Ranking minibinder mutants against a DUF4296 domain-containing protein

The target is a bacterial DUF4296 domain-containing protein.

Target sequence: MKSLHLLALPLITLTLCFANIETYGQEPEKSPEQMASEQADRLQRDLKLADHQLFFVDSVLQYNFVGMRREMEEMRKAGLQTRESYVASQKRWGQKTEEAFEKILDSDQFIRYLKISGRYRDYKKRKGIK

Starting binder sequence: NLTQEEYFQERVGKLLAMVRTEIAKTGLSVDEVLERVAPTLKERFPEPGKAYEEKVEKEMEFVKKILN

Predicted complex (target, then binder):
Amino acid sequence: MKSLHLLALPLITLTLCFANIETYGQEPEKSPEQMASEQADRLQRDLKLADHQLFFVDSVLQYNFVGMRREMEEMRKAGLQTRESYVASQKRWGQKTEEAFEKILDSDQFIRYLKISGRYRDYKKRKGIK
Amino acid sequence: NLTQEEYFQERVGKLLAMVRTEIAKTGLSVDEVLERVAPTLKERFPEPGKAYEEKVEKEMEFVKKILN
């Protein structure tokens, strides 16, 4: 059992899935800004971010959590908020985050990000890497 | 949980650290480093939205006052 990583998995899963299923028709307990700050600080530790990287990582996360929350609220108003639409939104915003991080992080940091976020296999498939 | 003011100060702290690091590495002025922030964000994820850009501008204004 790989228990030393259990805290990172629940946090990442909670951040990605949180939300918008559990807050369907309600405002979330944590603001997108708080979620972004918390995740940026965890990535700082996990990836050993330099000072110049941390501000931009925090910025990307803030933008994407705010954007995802806004998108889910628009879906709610339109009567389109479903598990399927939530999953699609999460996938699209996750892709935006990955693309931004690829430009901000060093290659070893970026690969580590993909592994801890569970995106590495999909990334290799999209890039044609074996 | 953080209030909006506490989160703003955390963002300012991260920006301040980035600016100080860039000055030490490049010799650029505070203003020159801050002028590069918005284009760099746009390059990393285009179309950030007006509200987000205004928020970052407030953070940059605060740091500029601290360092000047």

Every structure and outcome here is a computed prediction, untested by experiment.

1. Suppose you are deciding whether to order the L41P mutant: does it bind better or worse than the starting design? Far worse, by prediction, so the start remains the incumbent, the best design so far. Binder Leu41, in helix 2, rests against target Phe56, whereas the proline mutant cannot be placed reliably on the target. Proline lacks the backbone NH that a helix needs, so it probably distorts helix 2 as well as removing a hydrophobic contact.

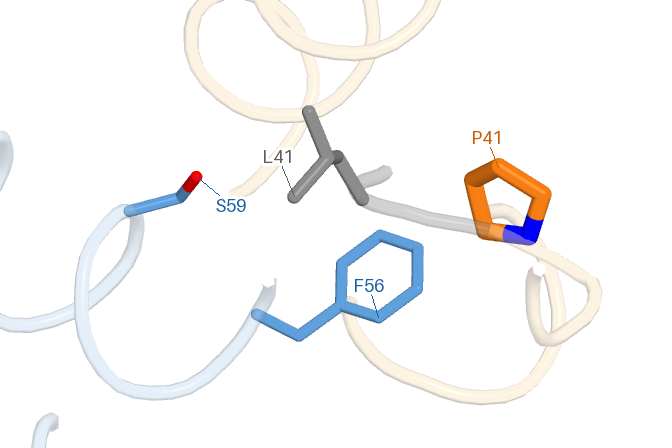
L41P near target Phe56 and Ser59, with the old side chain in gray, the new one in orange and target residues in blue. Each close-up shows one of several predicted models, with close polar atoms joined by dashes; the discussion ignores those that don't recur across predictions.

2. Is E10K a better binder, a worse binder or an equivalent one? It is predicted to be better, and becomes the incumbent. In helix 1, binder Glu10 hydrogen-bonds to target Ser37, while Lys10 forms a salt bridge with target Asp41 instead. Binder Asn1 also gains a hydrogen bond to target Gln34. The likely benefit is that an attractive charge replaces a repulsive one near Asp41.

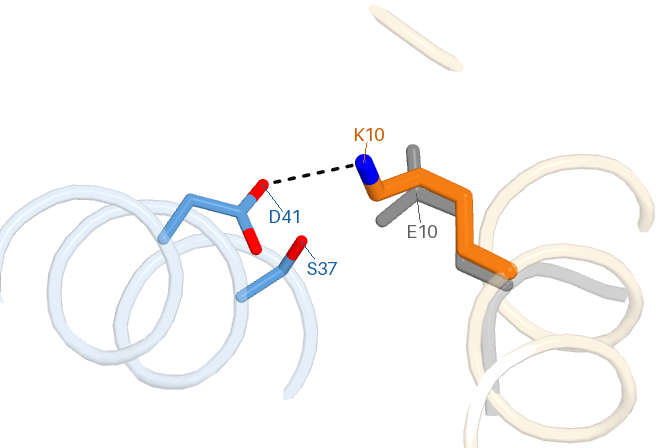
E10K with target Ser37 and Asp41.

3. Does binding go down after K55V? Yes, predicted binding falls steeply, and the edit is dropped. Binder Lys55, in helix 3, makes a salt bridge with target Glu33 and a hydrogen bond with target Gln62. With valine, no trustworthy arrangement of the complex emerges. Its short, nonpolar side chain can make neither bond and suits helices less well, and either shortcoming could matter.

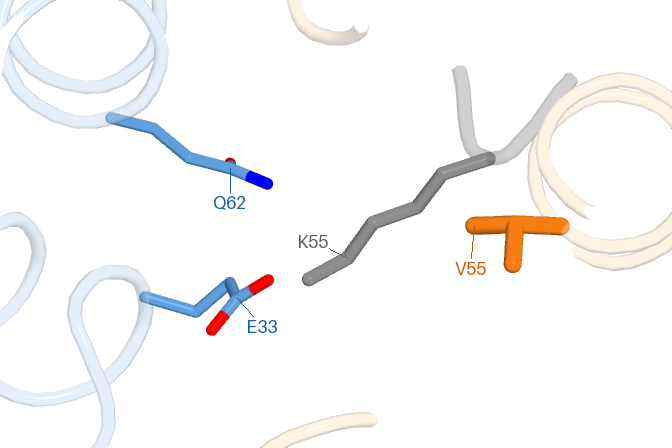
K55V with target Glu33 and Gln62.

4. How does binding shift, if at all, with K10Y? It shifts far downward in the prediction, so Lys10 stays. Binder Tyr10 lies against target Ser37 and hydrogen-bonds to its backbone and to target Asp41, but the salt bridge is gone. Binder Tyr7 gains hydrogen bonds to target Asp58 and Gln62, and binder Leu2 replaces it against target Gln34. A positive charge facing Asp41 appears to be worth more than these neutral contacts.

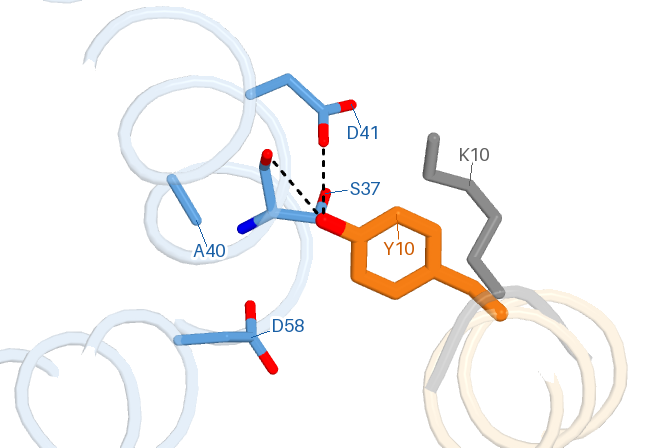
K10Y with target Ser37, Ala40, Asp41 and Asp58.

5. If you order L15Y, should you expect better or worse binding than the incumbent's? Far worse binding is predicted, and the incumbent stands. Binder Leu15, in helix 1, sits against target Phe55, but Tyr15 finds no lasting partner. The binder shifts: its Arg11 and Lys14 come away from Phe55, and its Asn1 loses the hydrogen bond to target Gln34. The larger, polar-tipped ring probably does not fit where leucine does.

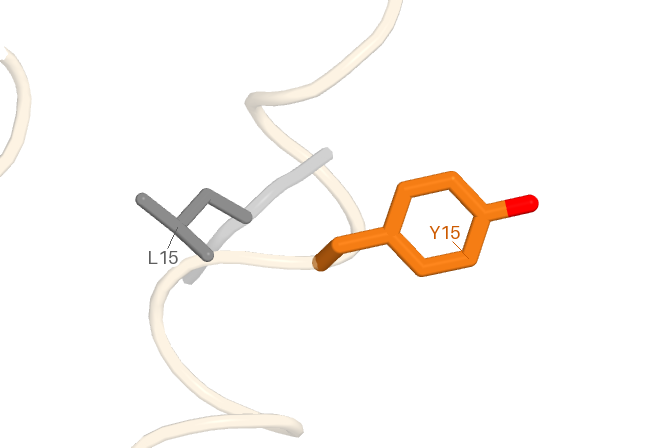
L15Y, with the old binder laid onto the new pose and no target residue close enough to draw.

6. How does Y7L rate: better, worse or equivalent? It rates as a far better binder in the prediction, and is the new incumbent. In helix 1, binder Tyr7 touches target Glu33, Gln34 and Ser37, and Leu7 keeps the first two. Binder Leu2 now nestles against Gln34 with a backbone hydrogen bond, while binder Asn1 trades its bond to Gln34 for contact with target Lys30. The smaller side chain may let the binder's N-terminus settle closer. Binder Lys55 loses its salt bridge to Glu33, which suggests that this bridge alone does not explain K55V.

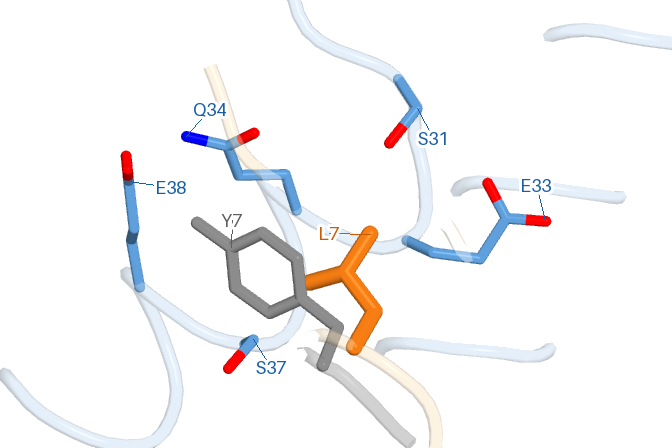
Y7L with target Ser31, Glu33, Gln34, Ser37 and Glu38.

7. After K14R+Y52F, does binding drop? No, predicted binding stays about level, and neither edit is kept. In helix 1, binder Arg14 preserves lysine's salt bridges to target Asp41 and Asp58 and adds contact with target Phe55. In helix 3, binder Phe52 loses tyrosine's hydrogen bonds to target Ser59 but still lies against Ser59 and target Tyr63. Elsewhere, binder Met18 leaves target Asp51 and binder Val37 leaves Phe55. Both edits may be tolerated, or their effects may cancel.

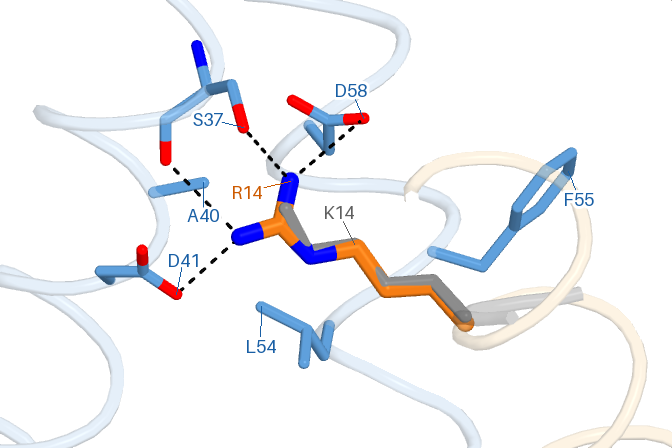
K14R with target Ser37, Asp41, Leu54, Phe55 and Asp58.

8. Which way, if any, does R44N+E47Y move binding? Predicted binding hardly moves, and the incumbent is unchanged. Binder Asn44, in helix 2, touches target Lys103 and Ile104 as arginine does. Binder Tyr47, in the following loop, retains glutamate's backbone hydrogen bond to target Tyr63, a bond that plausibly needs no particular side chain. Binder Arg11 gains a hydrogen bond to the backbone of target Phe55, with no evident net benefit.

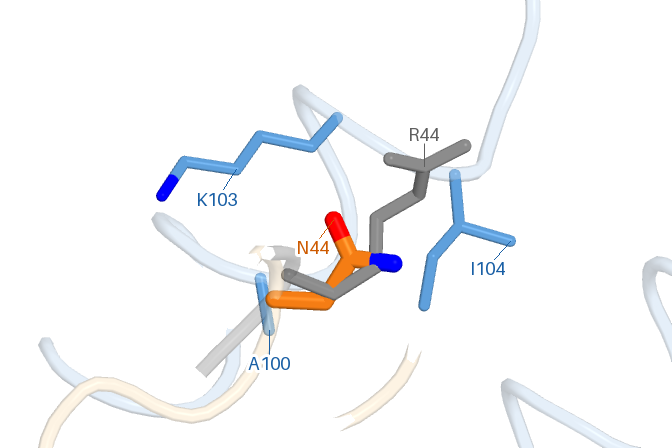
R44N with target Ala100, Lys103 and Ile104.

9. You are weighing an order for K10N+R11H: is binding better or worse? It is predicted to be far worse, and both edits are discarded. In helix 1, binder Asn10 loses the salt bridge to target Asp41 and only grazes target Ser37. Binder His11 keeps contact with target Phe55 and a hydrogen bond to target Ser59, but lacks arginine's salt bridge to target Asp58. Binder Tyr52 also loses its bond to the Ser59 backbone. Removing positive charge beside the aspartates is the likely cost, though it cannot be divided between the edits.

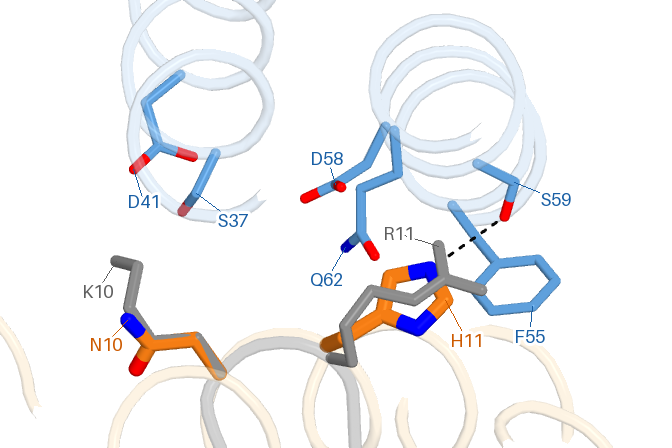
K10N+R11H with target Ser37, Asp41, Phe55, Asp58, Ser59 and Gln62.

10. Is L2A better than, worse than or equivalent to the incumbent? It is roughly equivalent in predicted binding, so Leu2 stays. In the binder's N-terminal loop, Ala2 keeps both the backbone hydrogen bond and the close contact with target Gln34, which suggests that leucine's extra bulk adds little. Binder Lys14 loses its hydrogen bond to target Ser37 without apparent cost.

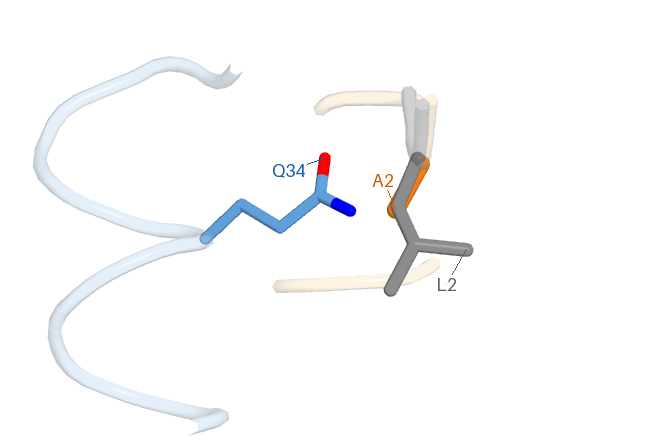
L2A with target Gln34.

11. Does Q9E+P48Y weaken binding? No, computed binding holds about steady, and the incumbent remains. Binder position 9, in helix 1, has no consistent target partner as either glutamine or glutamate. Binder Pro48, in the loop before helix 3, leans on target Tyr63, which Tyr48 only brushes. Binder Glu43 also loses a backbone hydrogen bond to target Lys103. These contacts seem to contribute little here.

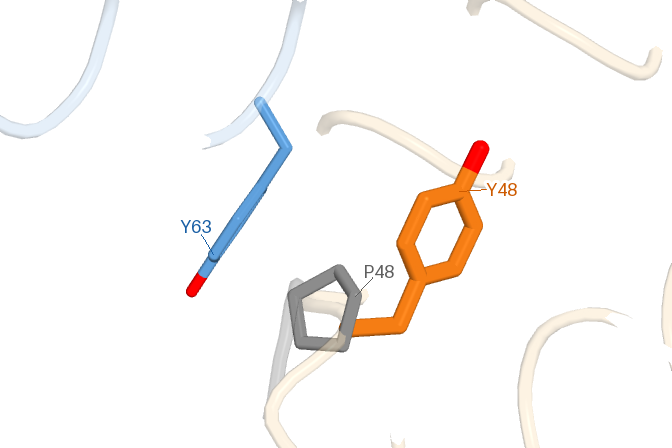
P48Y with target Tyr63.

12. What shift in binding, if any, comes with R44L+F45I? The predicted shift is upward, and this mutant becomes the incumbent. Binder Leu44 keeps arginine's contacts with target Lys103 and Ile104 and adds target Phe56, Val60 and Ala100. In the adjoining loop, binder Ile45 keeps Val60 and target Tyr63 but gives up phenylalanine's contacts with target Ser59 and Ala100. Binder Thr21 also gains contact with target Asp51. Leucine plausibly suits its largely hydrophobic patch better than arginine does, but neither edit is tested alone, so the credit belongs to the pair.

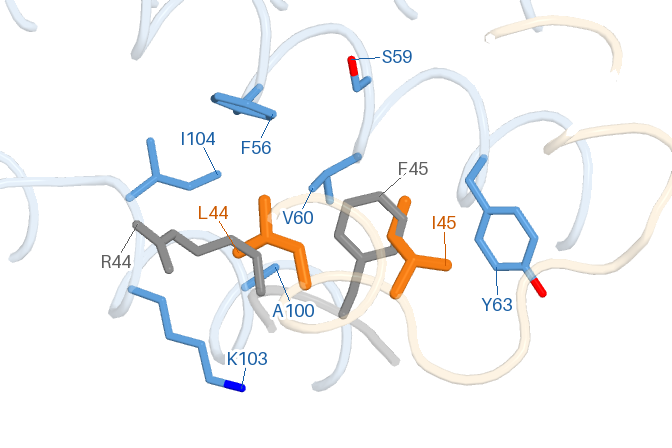
R44L+F45I with target Phe56, Ser59, Val60, Tyr63, Ala100, Lys103 and Ile104.

13. Would ordering L15R+L44R get you a better or a worse binder? A far worse one, by prediction, so both leucines stay. Binder Arg15 still touches target Phe55 and adds a salt bridge to target Asp58 and a hydrogen bond to target Ser59, but binder Arg11 loses its hold on Phe55 and Ser59. Binder Arg44 bonds to the backbone of target Lys103 while losing target Val60 and Ala100. Competition between Arg15 and Arg11, poorer hydrophobic packing at position 44, or both could be responsible.

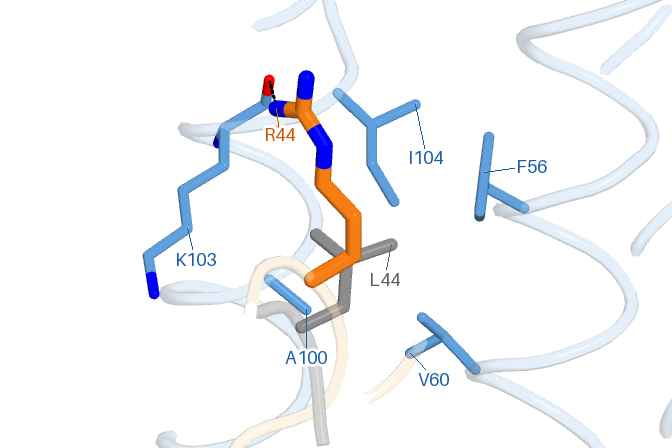
L44R with target Phe56, Val60, Ala100, Lys103 and Ile104.

14. Does M18L make a better, worse or equivalent binder? The modelled binder is about equivalent, and Met18 is retained. In helix 1, binder Leu18 meets target His52, Phe55 and Phe56 as methionine does, although neither it nor binder Thr21 now lies against target Asp51. Covering the aromatic patch seems to be what counts, and either side chain can do it.

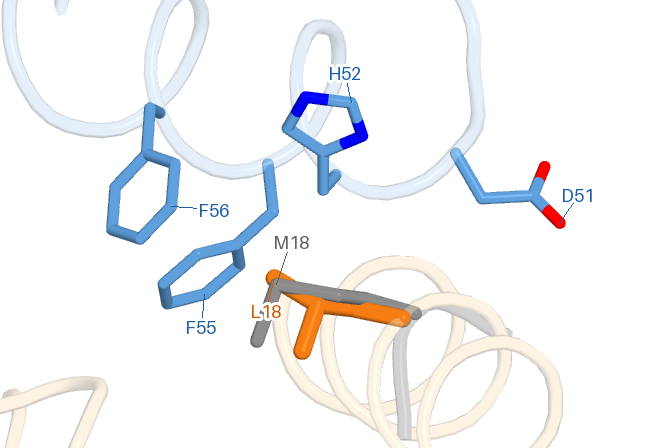
M18L with target Asp51, His52, Phe55 and Phe56.

15. Is binding lower after L2Q+K14H? No, it is predicted to stay about level, and neither edit is carried forward. Binder Gln2 keeps leucine's contacts with target Gln34. Binder His14 loses the salt bridges to target Asp41 and Asp58 and the hydrogen bond to target Ser37, but fits against target Leu54, Phe55 and Asp58. New hydrogen bonds from binder Lys10 to Ser37 and from binder Arg11 to the Phe55 backbone may compensate, and those two residues still pair with the aspartates.

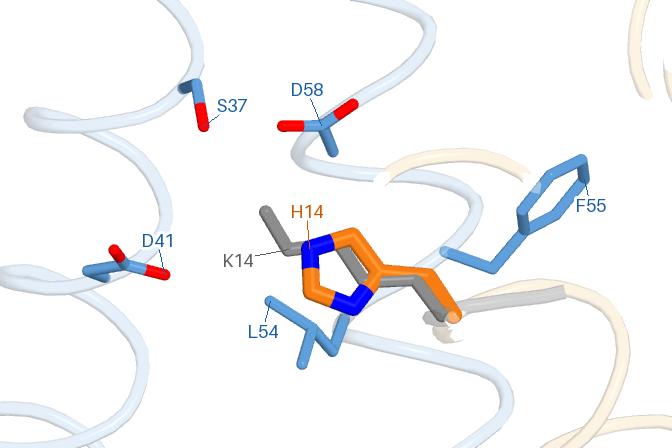
K14H with target Ser37, Asp41, Leu54, Phe55 and Asp58.

16. How does binding shift, if at all, with P48Y alone? It shows no clear shift in the prediction, so Pro48 stays. Binder Tyr48 rests on target Tyr63 as proline does, while binder Glu47 gains contact with Tyr63 and a salt bridge to target Lys96. The contacts do not explain why these additions bring no gain.

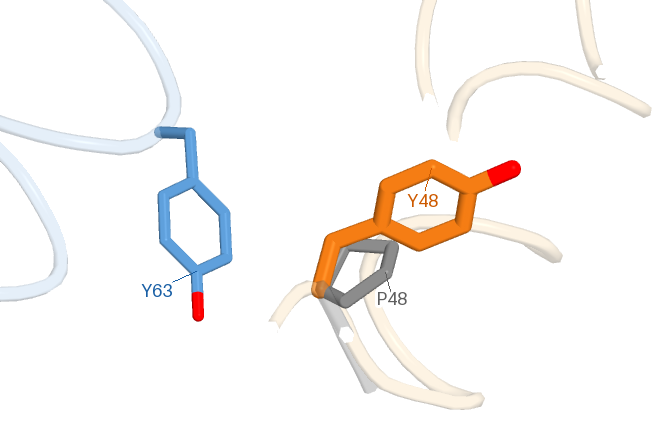
P48Y with target Tyr63.

The top-ranked design is mutant 12, which carries Y7L+E10K+R44L+F45I and is predicted to bind far better than the start.

Final binder sequence: NLTQEELFQKRVGKLLAMVRTEIAKTGLSVDEVLERVAPTLKELIPEPGKAYEEKVEKEMEFVKKILN

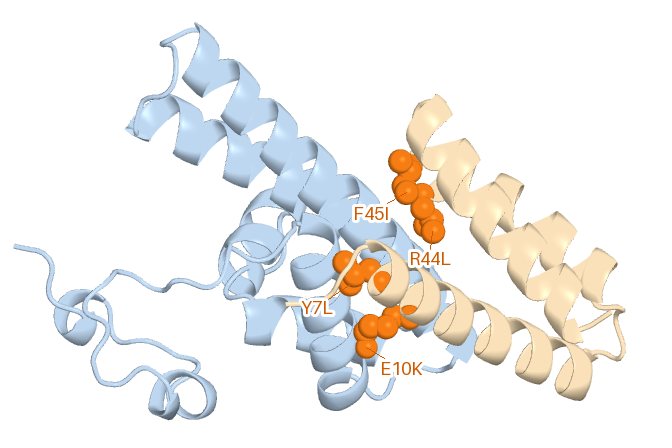
The whole final complex, with the target in pale blue, the binder in pale orange and the side chains that differ from the start as orange spheres.

Against this target, the predictions favor positive charge on binder helix 1, with Lys10 facing target Asp41 and Arg11 facing target Asp58. Binder Lys14 reaches both aspartates, though double mutants with arginine or histidine there rank about level. At binder position 7, beside target Glu33 and Gln34, leucine is strongly favored over tyrosine.

They also favor aliphatic side chains over the target's hydrophobic surface: binder Leu15 on target Phe55, methionine or leucine at binder position 18 on target His52, Phe55 and Phe56, and binder Leu41 on Phe56. Binder Leu44 and Ile45 together extend this cover to target Val60, Tyr63, Ala100 and Ile104. In helix 3, the favored designs keep Lys55 and an aromatic ring at position 52 against target Tyr63. Binder positions 2, 9, 47 and 48 tolerate the edits tried.

The predictions argue against proline at binder position 41, tyrosine at 10 or 15, valine at 55, removing the charges at 10 and 11 together, and placing arginine at both 15 and 44. Extra hydrogen bonds alone are no sign of better predicted binding, particularly when they come at the expense of charge pairing or hydrophobic fit.